# Antibody substitutions against a stress-response A/B barrel protein

## The starting design

The starting design was an antibody Fv set against a stress-response A/B barrel domain-containing protein from Bacteroidota.

Target: MKEEPVRHIVVLKFKDGASKEKVQQITDAFASLERKIPGITSFEHGVNNSQENLNKGFTHVFMVTFENIKARDAYLPHPEHQKFVELLTGSGILEDLFVVDFSLKLKK

Starting Fv: VH: EVQLVESGGVLVKPGGSLKLSCAASGFKVRFFAMSWVRQTPEKRLEWVATIRPLGDITYYTDDVKGRFTVSRDNARNNLFLQMSHLRSEDTGIYYCSRSSFGIGMNFWGRGTTLTVSS VL: DIQMTQSPTSLSVSVGETVTITCRISENIDGKLAWYQQKEGKSPQLLVYAATYLADGVPSRFSGSGSGTQYSLKINSLQSEDFGNYYCQHYYSYPLTFGGGTKVEIK

Co-folded model of the target and the binder:
């Protein structure tokens, strides 16, 4: 029985001139999923501040931690997650995104 | 408003070729997997092909492999199905559809009718 | 390929009756099942996804249930606009397959 947490990392690139208000609406909507969807153990996000200039125009990073793979699998079809997907992809301000998921290898 | 409009369906003789188009509006196809589904004269629904958002991976039902090619033009918001070596069994209404992750096909076009007959 | 057996093939019912349509599947699909409604002359429309979630705008008289290899669509107090064809579909693995359909018609 595997109980390792899963990290779900979403990194967003917004179009030039994207409204700060719309960007904040997306951020707030994404953060709200923690309260609406079971199995999320943490939600963390921020704006790129790397000095290396290797972010390729991606600026907003979101990291969702699930208690296990089953929680991540249940999150994806969840109606609240689907509502957020429609908001994000229909916003008119999203240029690109990438997503990586991995199981957390815990220390000791 | 999400809309999908298929075109290109006509009467074609067996062995012929045809390219179907699907024009999308109200959303950007680049963020979604897109599929072709056909409906036979007997009203059965048959999945035909799916293409991933970037177009790098495609999937086909077995009986169309080698004959059909699905493609997308993300800049123009279009989906295509190139068909060759058509058979009478390919007759039907062809729909394009949008997939969201984990929920199947949440938007369908109006369909375009292909008839393969001598 | 995952086989989808939908029953009944047809139903003749009156407005106000409760209808249940069953989809039996040749292997466990872990709840990755959708139901579609197709009215005469129209395209299919998503009713239920992930076995139990209603698609946006679908009336609460529709419900999906089941797990593993057996799933059901229930229509409580059927309305006149509910007549048409219903299809189950899995999206567990490629190839994707549909059930054979159930025609729900007025008695």
């Amino acid at each position: 029985m595997k109980e390792e947490p899963v990290r779900h990392i979403v990194v967003l690139k917004f179009k030039d001139g994207a409204s700060k208000e719309k960007v904040q609406q997306i951020t707030d909507a994404f953060a709200s999923l923690e309260r609406k969807i079971p199995g999320i153990t943490s939600f963390e996000h921020g704006v790129n501040n790397s000095q290396e200039n290797l972010n390729k125009g991606f600026t907003h990073v979101f990291m969702v931690t699930f208690e296990n793979i089953k929680a991540r699998d249940a999150y994806l079809p969840h109606p609240e997650h689907q509502k957020f997907v429609e908001l994000l992809t229909g916003s008119g301000i999203l240029e690109d995104l990438f997503v990586v998921d991995f199981s957390l290898k815990l220390k000791k | 408003e999400v809309q999908l409009v298929e075109s290109g369906g006509v009467l074609v003789k067996p062995g012929g070729s045809l390219k179907l188009s699907c024009a999308a509006s109200g959303f950007k196809v680049r963020f979604f997997a897109m599929s072709w589904v056909r409906q036979t004269p007997e009203k059965r629904l048959e999945w035909v092909a799916t293409i991933r958002p970037l177009g790098d991976i495609t999937y086909y039902t077995d009986d169309v492999k080698g004959r059909f090619t699905v493609s997308r033009d993300n800049a123009r918001n279009n989906l295509f199905l190139q068909m060759s070596h058509l058979r009478s069994e390919d007759t039907g209404i062809y729909y394009c559809s949008r997939s969201s992750f984990g929920i199947g096909m949440n938007f369908w076009g109006r369909g375009t009718t292909l008839t393969v007959s001598s | 390929d995952i086989q989808m057996t939908q029953s009944p093939t047809s139903l003749s019912v009156s407005v106000g009756e409760t209808v249940t349509i069953t989809c039996r599947i040749s292997e466990n699909i872990d709840g990755k099942l959708a139901w579609y409604q197709q009215k005469e002359g129209k395209s299919p429309q998503l009713l239920v996804y992930a076995a139990t979630y209603l698609a946006d705008g679908v009336p609460s008289r529709f419900s999906g249930s089941g797990s593993g290899t057996q799933y059901s669509l229930k229509i409580n107090s059927l309305q006149s606009e509910d007549f048409g064809n219903y299809y189950c579909q899995h999206y567990y693995s490629y190839p994707l397959t549909f059930g054979g359909g159930t025609k729900v018609e007025i008695k």

HC and LC mark the antibody's heavy and light chains, each numbered sequentially; residues without either label belong to the target. Nothing was measured in a laboratory: every structure and outcome was computed.

In CDR-H1, HC R30 formed a salt bridge with strand residue D96, HC F31 packed against T89, L94 and L97, and HC F32 against T89. In CDR-H3, HC R98 paired with helix residue E86, HC F101 met L76, and HC I103 met P77 and Q82. Framework LC Y49 and CDR-L2's LC A50 rested on P77, with LC Y53 against H78 and P79.

Each mutant was built on and compared with the reference, the best design up to that point.

## HC F32Y, HC F101R and LC Y49Q

Together, these substitutions ranked far worse. Aromatic rings that had met T89, L76 and P77 all gave way to more polar side chains. The mutant could not be placed reliably, and no single substitution could be blamed.

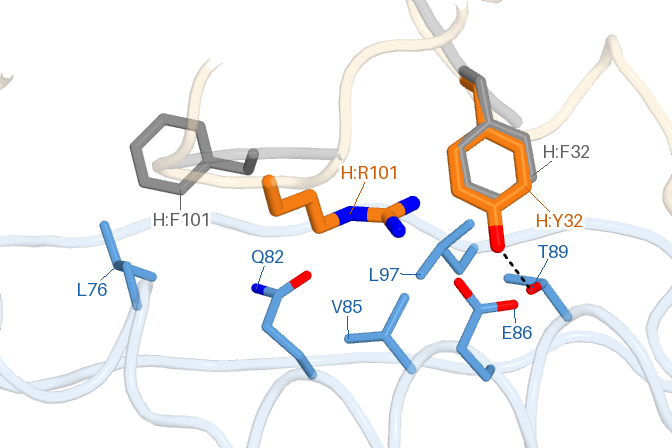
HC F32Y and HC F101R near L76 and T89, with old side chains gray, new ones orange and target residues blue. In every panel, a dashed line is a polar contact in that particular model; the text goes by what most predictions agree on, which may be fewer bonds.

## HC S100R

HC S100R, in CDR-H3, left the ranking essentially unchanged. Serine had grazed Q82 and E86; arginine lay against V85, with no salt bridge to E86. The reference stayed.

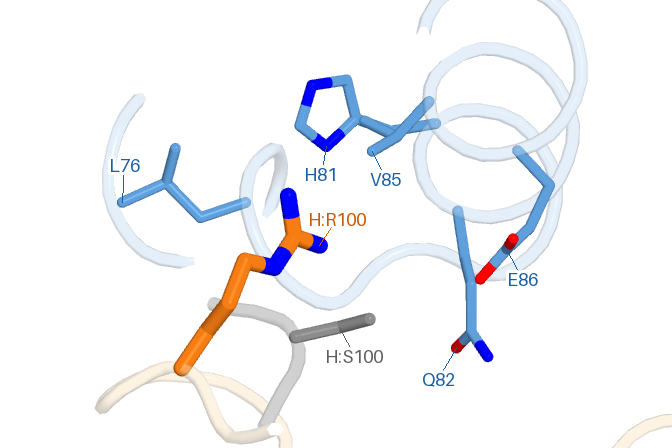
HC S100R with Q82, V85 and E86.

## LC Y53N

LC Y53N was predicted to weaken binding. Tyrosine had covered H78 and P79, and the mutant had no dependable pose. Aromatic rings stack well on proline, so the small amide probably offered too little surface.

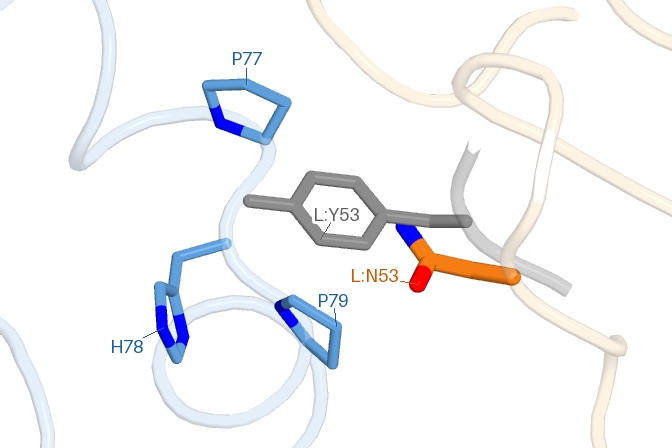
LC Y53N with P77, H78 and P79.

## HC F107I and LC Y49R

This pair ranked about level and was not kept. In CDR-H3, HC 107 lost its marginal touch on E86, while LC R49 preserved the P77 packing and reached Q82. New contacts elsewhere, including a hydrogen bond from HC S100 to Q82, brought no net benefit.

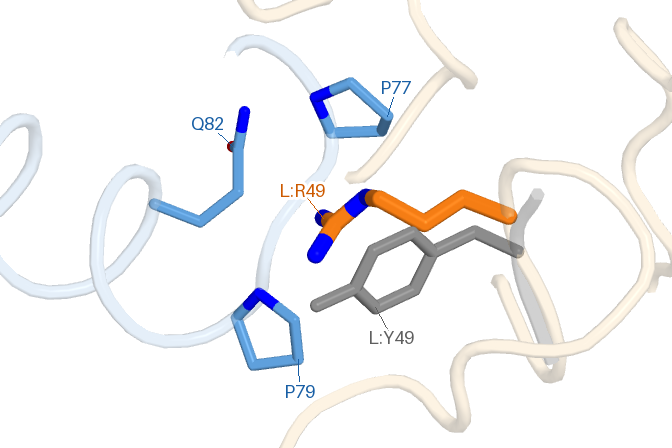
LC Y49R with P77, P79 and Q82.

## HC K28E, HC I103V and LC D30N

These substitutions gave a predicted gain and became the reference. HC E28, in CDR-H1, now brushed T89 and L94; HC V103 kept Q82 but released P77; LC 30, in CDR-L1, still made no lasting contact. HC R30 traded its D96 salt bridge for a hydrogen bond to the L94 backbone, and HC S100 bonded to Q82. The credit could not be divided.

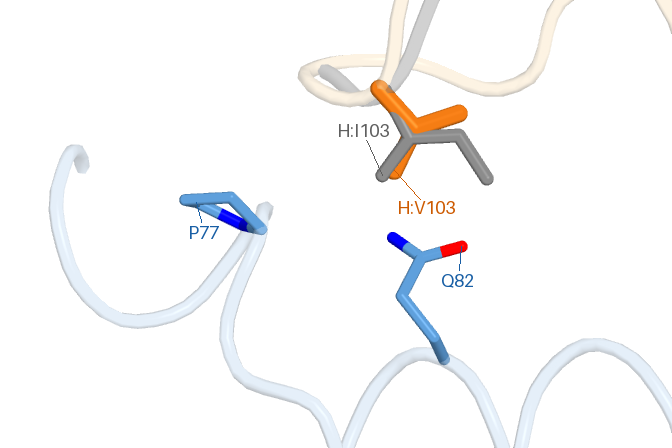
HC I103V with P77 and Q82.

## HC F32T and LC Y49I

A large predicted loss followed this pair. LC I49 still packed on P77, but HC T32 no longer held T89. Losing that ring was the likelier cause, although it was not tested alone.

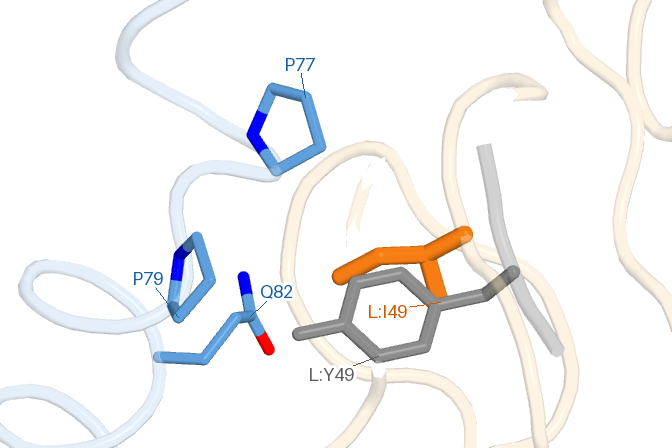
LC Y49I with P77, P79 and Q82.

## HC V103R

HC V103R was predicted to destabilize the complex severely. Arginine kept valine's packing on Q82 and added a hydrogen bond, but HC F101 came away from L76. The long, charged side chain may have unsettled CDR-H3.

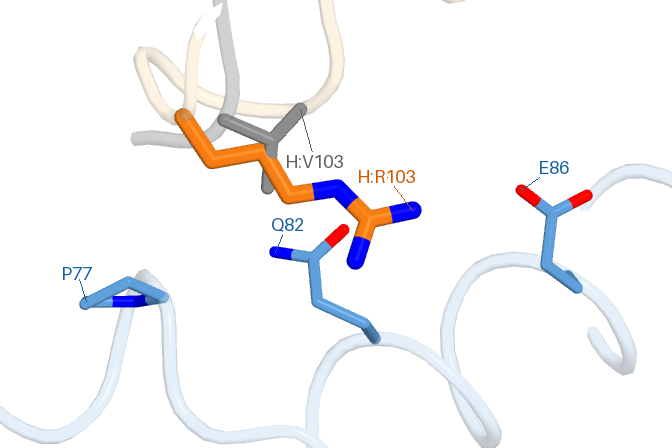
HC V103R with P77, Q82 and E86.

## HC F31L

HC F31L ranked far worse. Phenylalanine had spanned T89, L94 and L97; with leucine, no convincing pose emerged. This largely nonpolar patch seemed to need the ring's size and shape as well as its hydrophobicity.

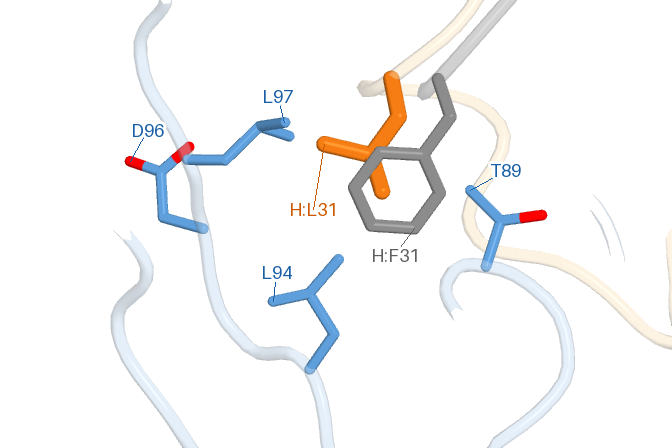
HC F31L with T89, L94 and L97.

## HC R98S, HC G102A and LC Y53M

This combination was predicted to weaken binding greatly. It removed the E86 salt bridge, enlarged a CDR-H3 glycine beside P77, and took the ring off H78 and P79. The pose became uncertain, and any of these changes could have contributed.

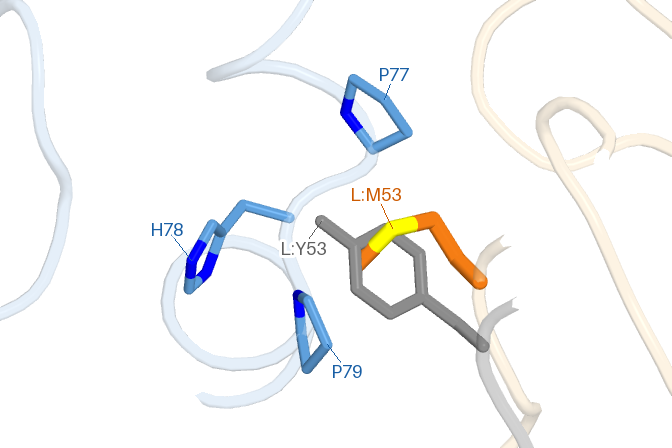
LC Y53M with P77, H78 and P79.

## HC G55Q

HC G55Q, in CDR-H2, ranked better and was carried forward. Neither residue held the target, so the effect was presumably indirect. Neighboring HC L54 gained packing on L97, LC Y53 shifted from H78 to P77, and HC R30 approached the like-charged K15. HC S100 lost its Q82 bond and HC F101 left L76.

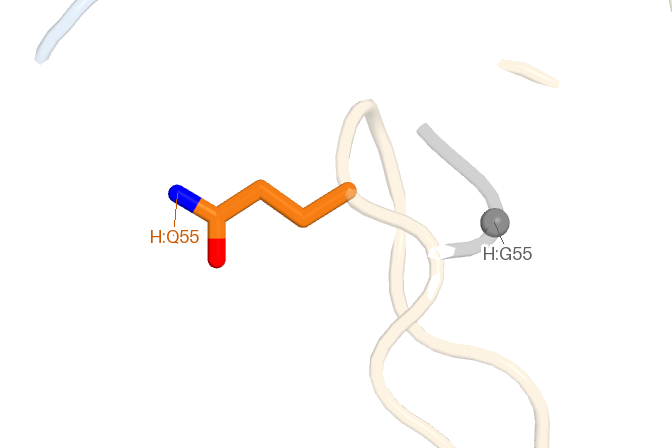
HC G55Q, with the old binder laid onto the new pose and no target residue close enough to draw.

## HC R30H and LC Y53E

The predicted loss from this pair was large. HC R30 had bonded to the L94 and E95 backbone, and LC Y53 had covered P77 and P79. The mutant's placement was unreliable; histidine's shorter reach and glutamate's missing ring were both plausible causes.

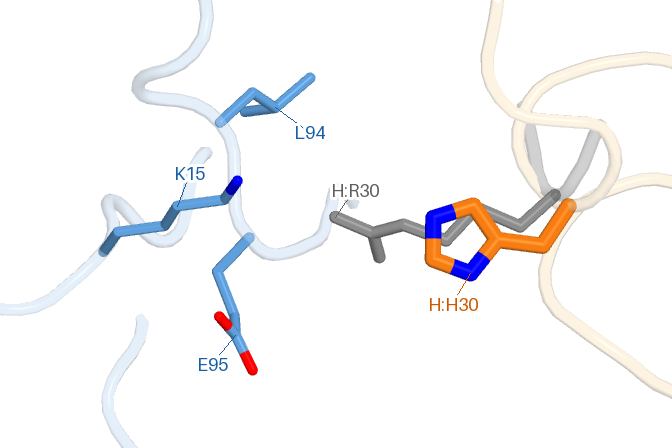
HC R30H, laid onto the earlier design's pose, with K15, L94 and E95.

## HC F31Y

HC F31Y was predicted to destabilize the complex sharply. Tyrosine retained T89 and L94 and hydrogen-bonded to the L94 backbone, but lost L97, while HC F32 lost T89. Accommodating the hydroxyl apparently cost more packing than the bond repaid.

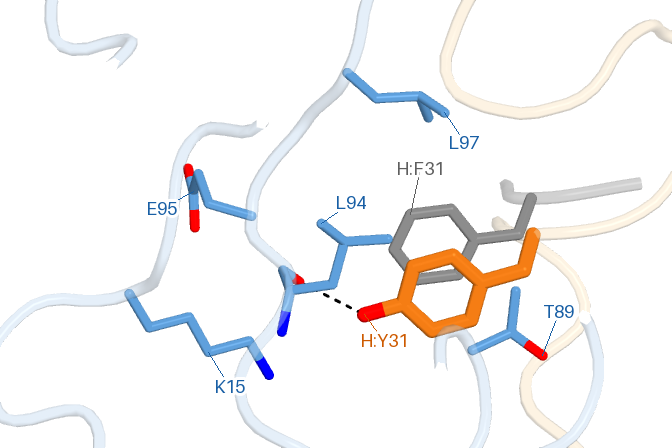
HC F31Y with T89, L94 and L97.

## HC F101E and LC K32R

This pair was predicted to strengthen binding and became the reference. HC 101 kept its backbone hydrogen bond to Q82, which needs no particular side chain. In CDR-L1, where lysine had made no stable contact, LC R32 bonded to the backbone of helix residue D73, and LC Y53 regained H78. Arginine's branched hydrogen-bonding tip offered a possible explanation, though neither substitution was isolated.

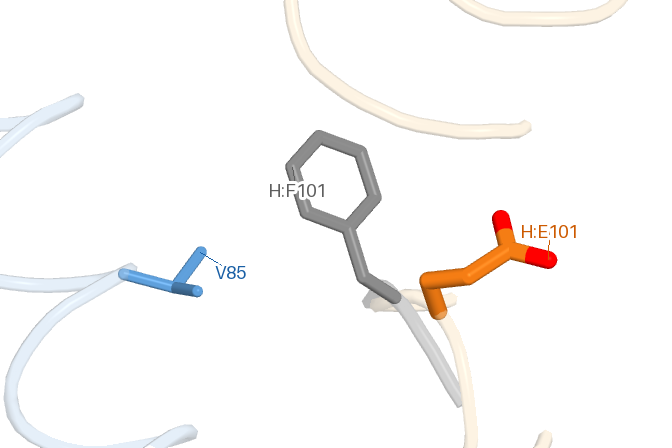
HC F101E with V85.

## HC E28K, LC N30D and LC R32K

These reversions ranked far worse. LC N30 had by then been hydrogen-bonding to D73; aspartate put a like charge there instead, and LC K32 lost the D73 backbone bond. HC K28 stopped grazing K15 and T89, and HC R30 lost its L94 bond. Repulsion at D73 probably contributed.

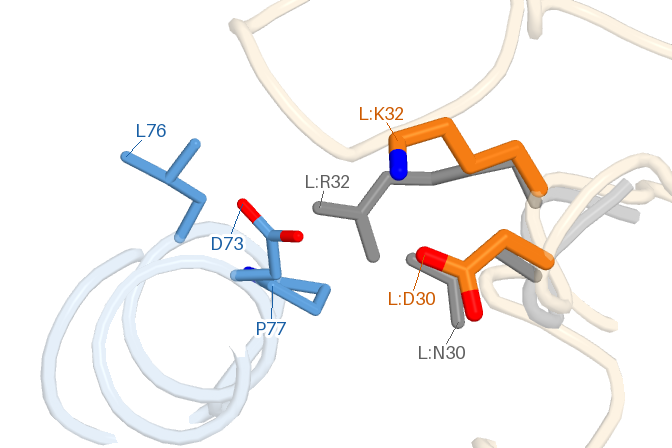
LC R32K and LC N30D with D73, L76 and P77.

## HC S100N

HC S100N made no appreciable predicted difference and was not kept. Asparagine turned serine's light touch on Q82 into a hydrogen bond, perhaps merely replacing bonds to water.

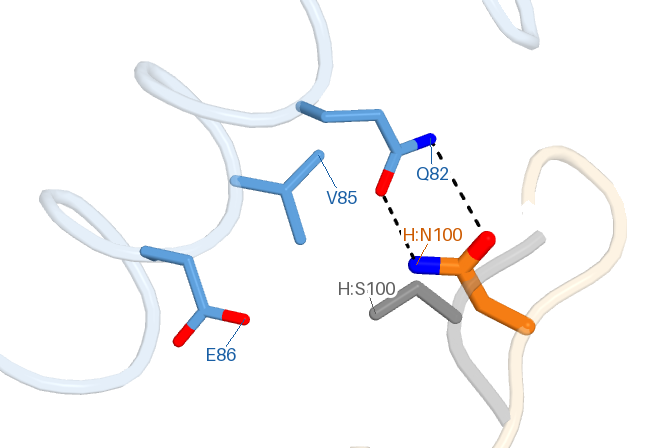
HC S100N with Q82, V85 and E86.

## HC G102L

HC G102L produced a large predicted loss. Glycine had just brushed P77, whereas leucine packed on L76. HC E28 gained a salt bridge with K15, but the HC E101 bond to Q82 and the LC bonds to D73 disappeared. The added bulk probably displaced those anchors.

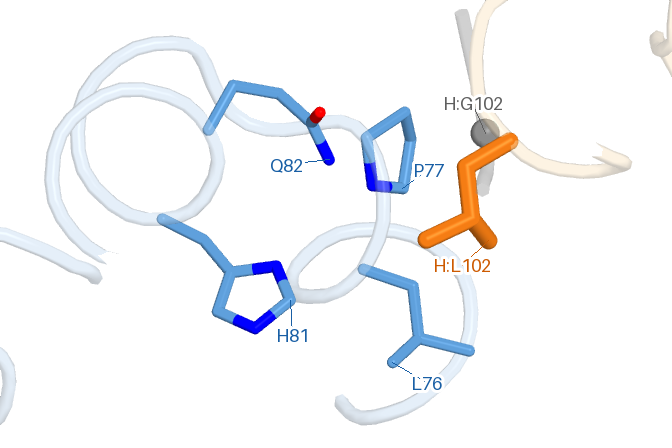
HC G102L with L76, P77 and Q82.

## The best design and what the target favored

The best design carried HC K28E, HC G55Q, HC F101E, HC I103V, LC D30N and LC K32R. It ranked far better than the start, with a confidently modelled interface.

Final Fv: VH: EVQLVESGGVLVKPGGSLKLSCAASGFEVRFFAMSWVRQTPEKRLEWVATIRPLQDITYYTDDVKGRFTVSRDNARNNLFLQMSHLRSEDTGIYYCSRSSEGVGMNFWGRGTTLTVSS VL: DIQMTQSPTSLSVSVGETVTITCRISENINGRLAWYQQKEGKSPQLLVYAATYLADGVPSRFSGSGSGTQYSLKINSLQSEDFGNYYCQHYYSYPLTFGGGTKVEIK

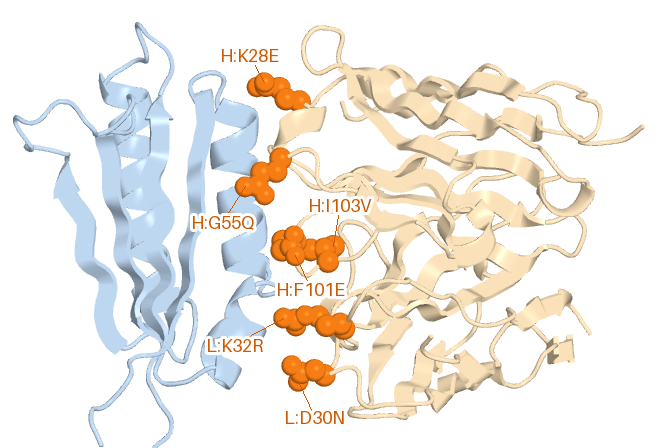
The final complex, target pale blue and binder pale orange, with side chains that differ from the start as orange spheres.

The predictions favored phenylalanine at HC 31 on T89, L94 and L97, flanked by HC F32 and HC L54, and tyrosine at LC 53 across P77, H78 and P79. Polar anchors surrounded this packing: HC R30 at the L94 and E95 backbone, HC R98 at E86, and LC N30 and LC R32 at D73. Evidence for those anchors and HC F32 came only from combined substitutions.

Near Q82, the predictions favored glycine at HC 102 and a compact nonpolar residue at HC 103, while HC 100 tolerated both replacements tried. They disfavored leucine or tyrosine at HC 31, losing the LC 53 ring, bulk at HC 102, arginine at HC 103 and, less certainly, an acid facing D73. An extra hydrogen bond did not pay when it came at the expense of existing packing.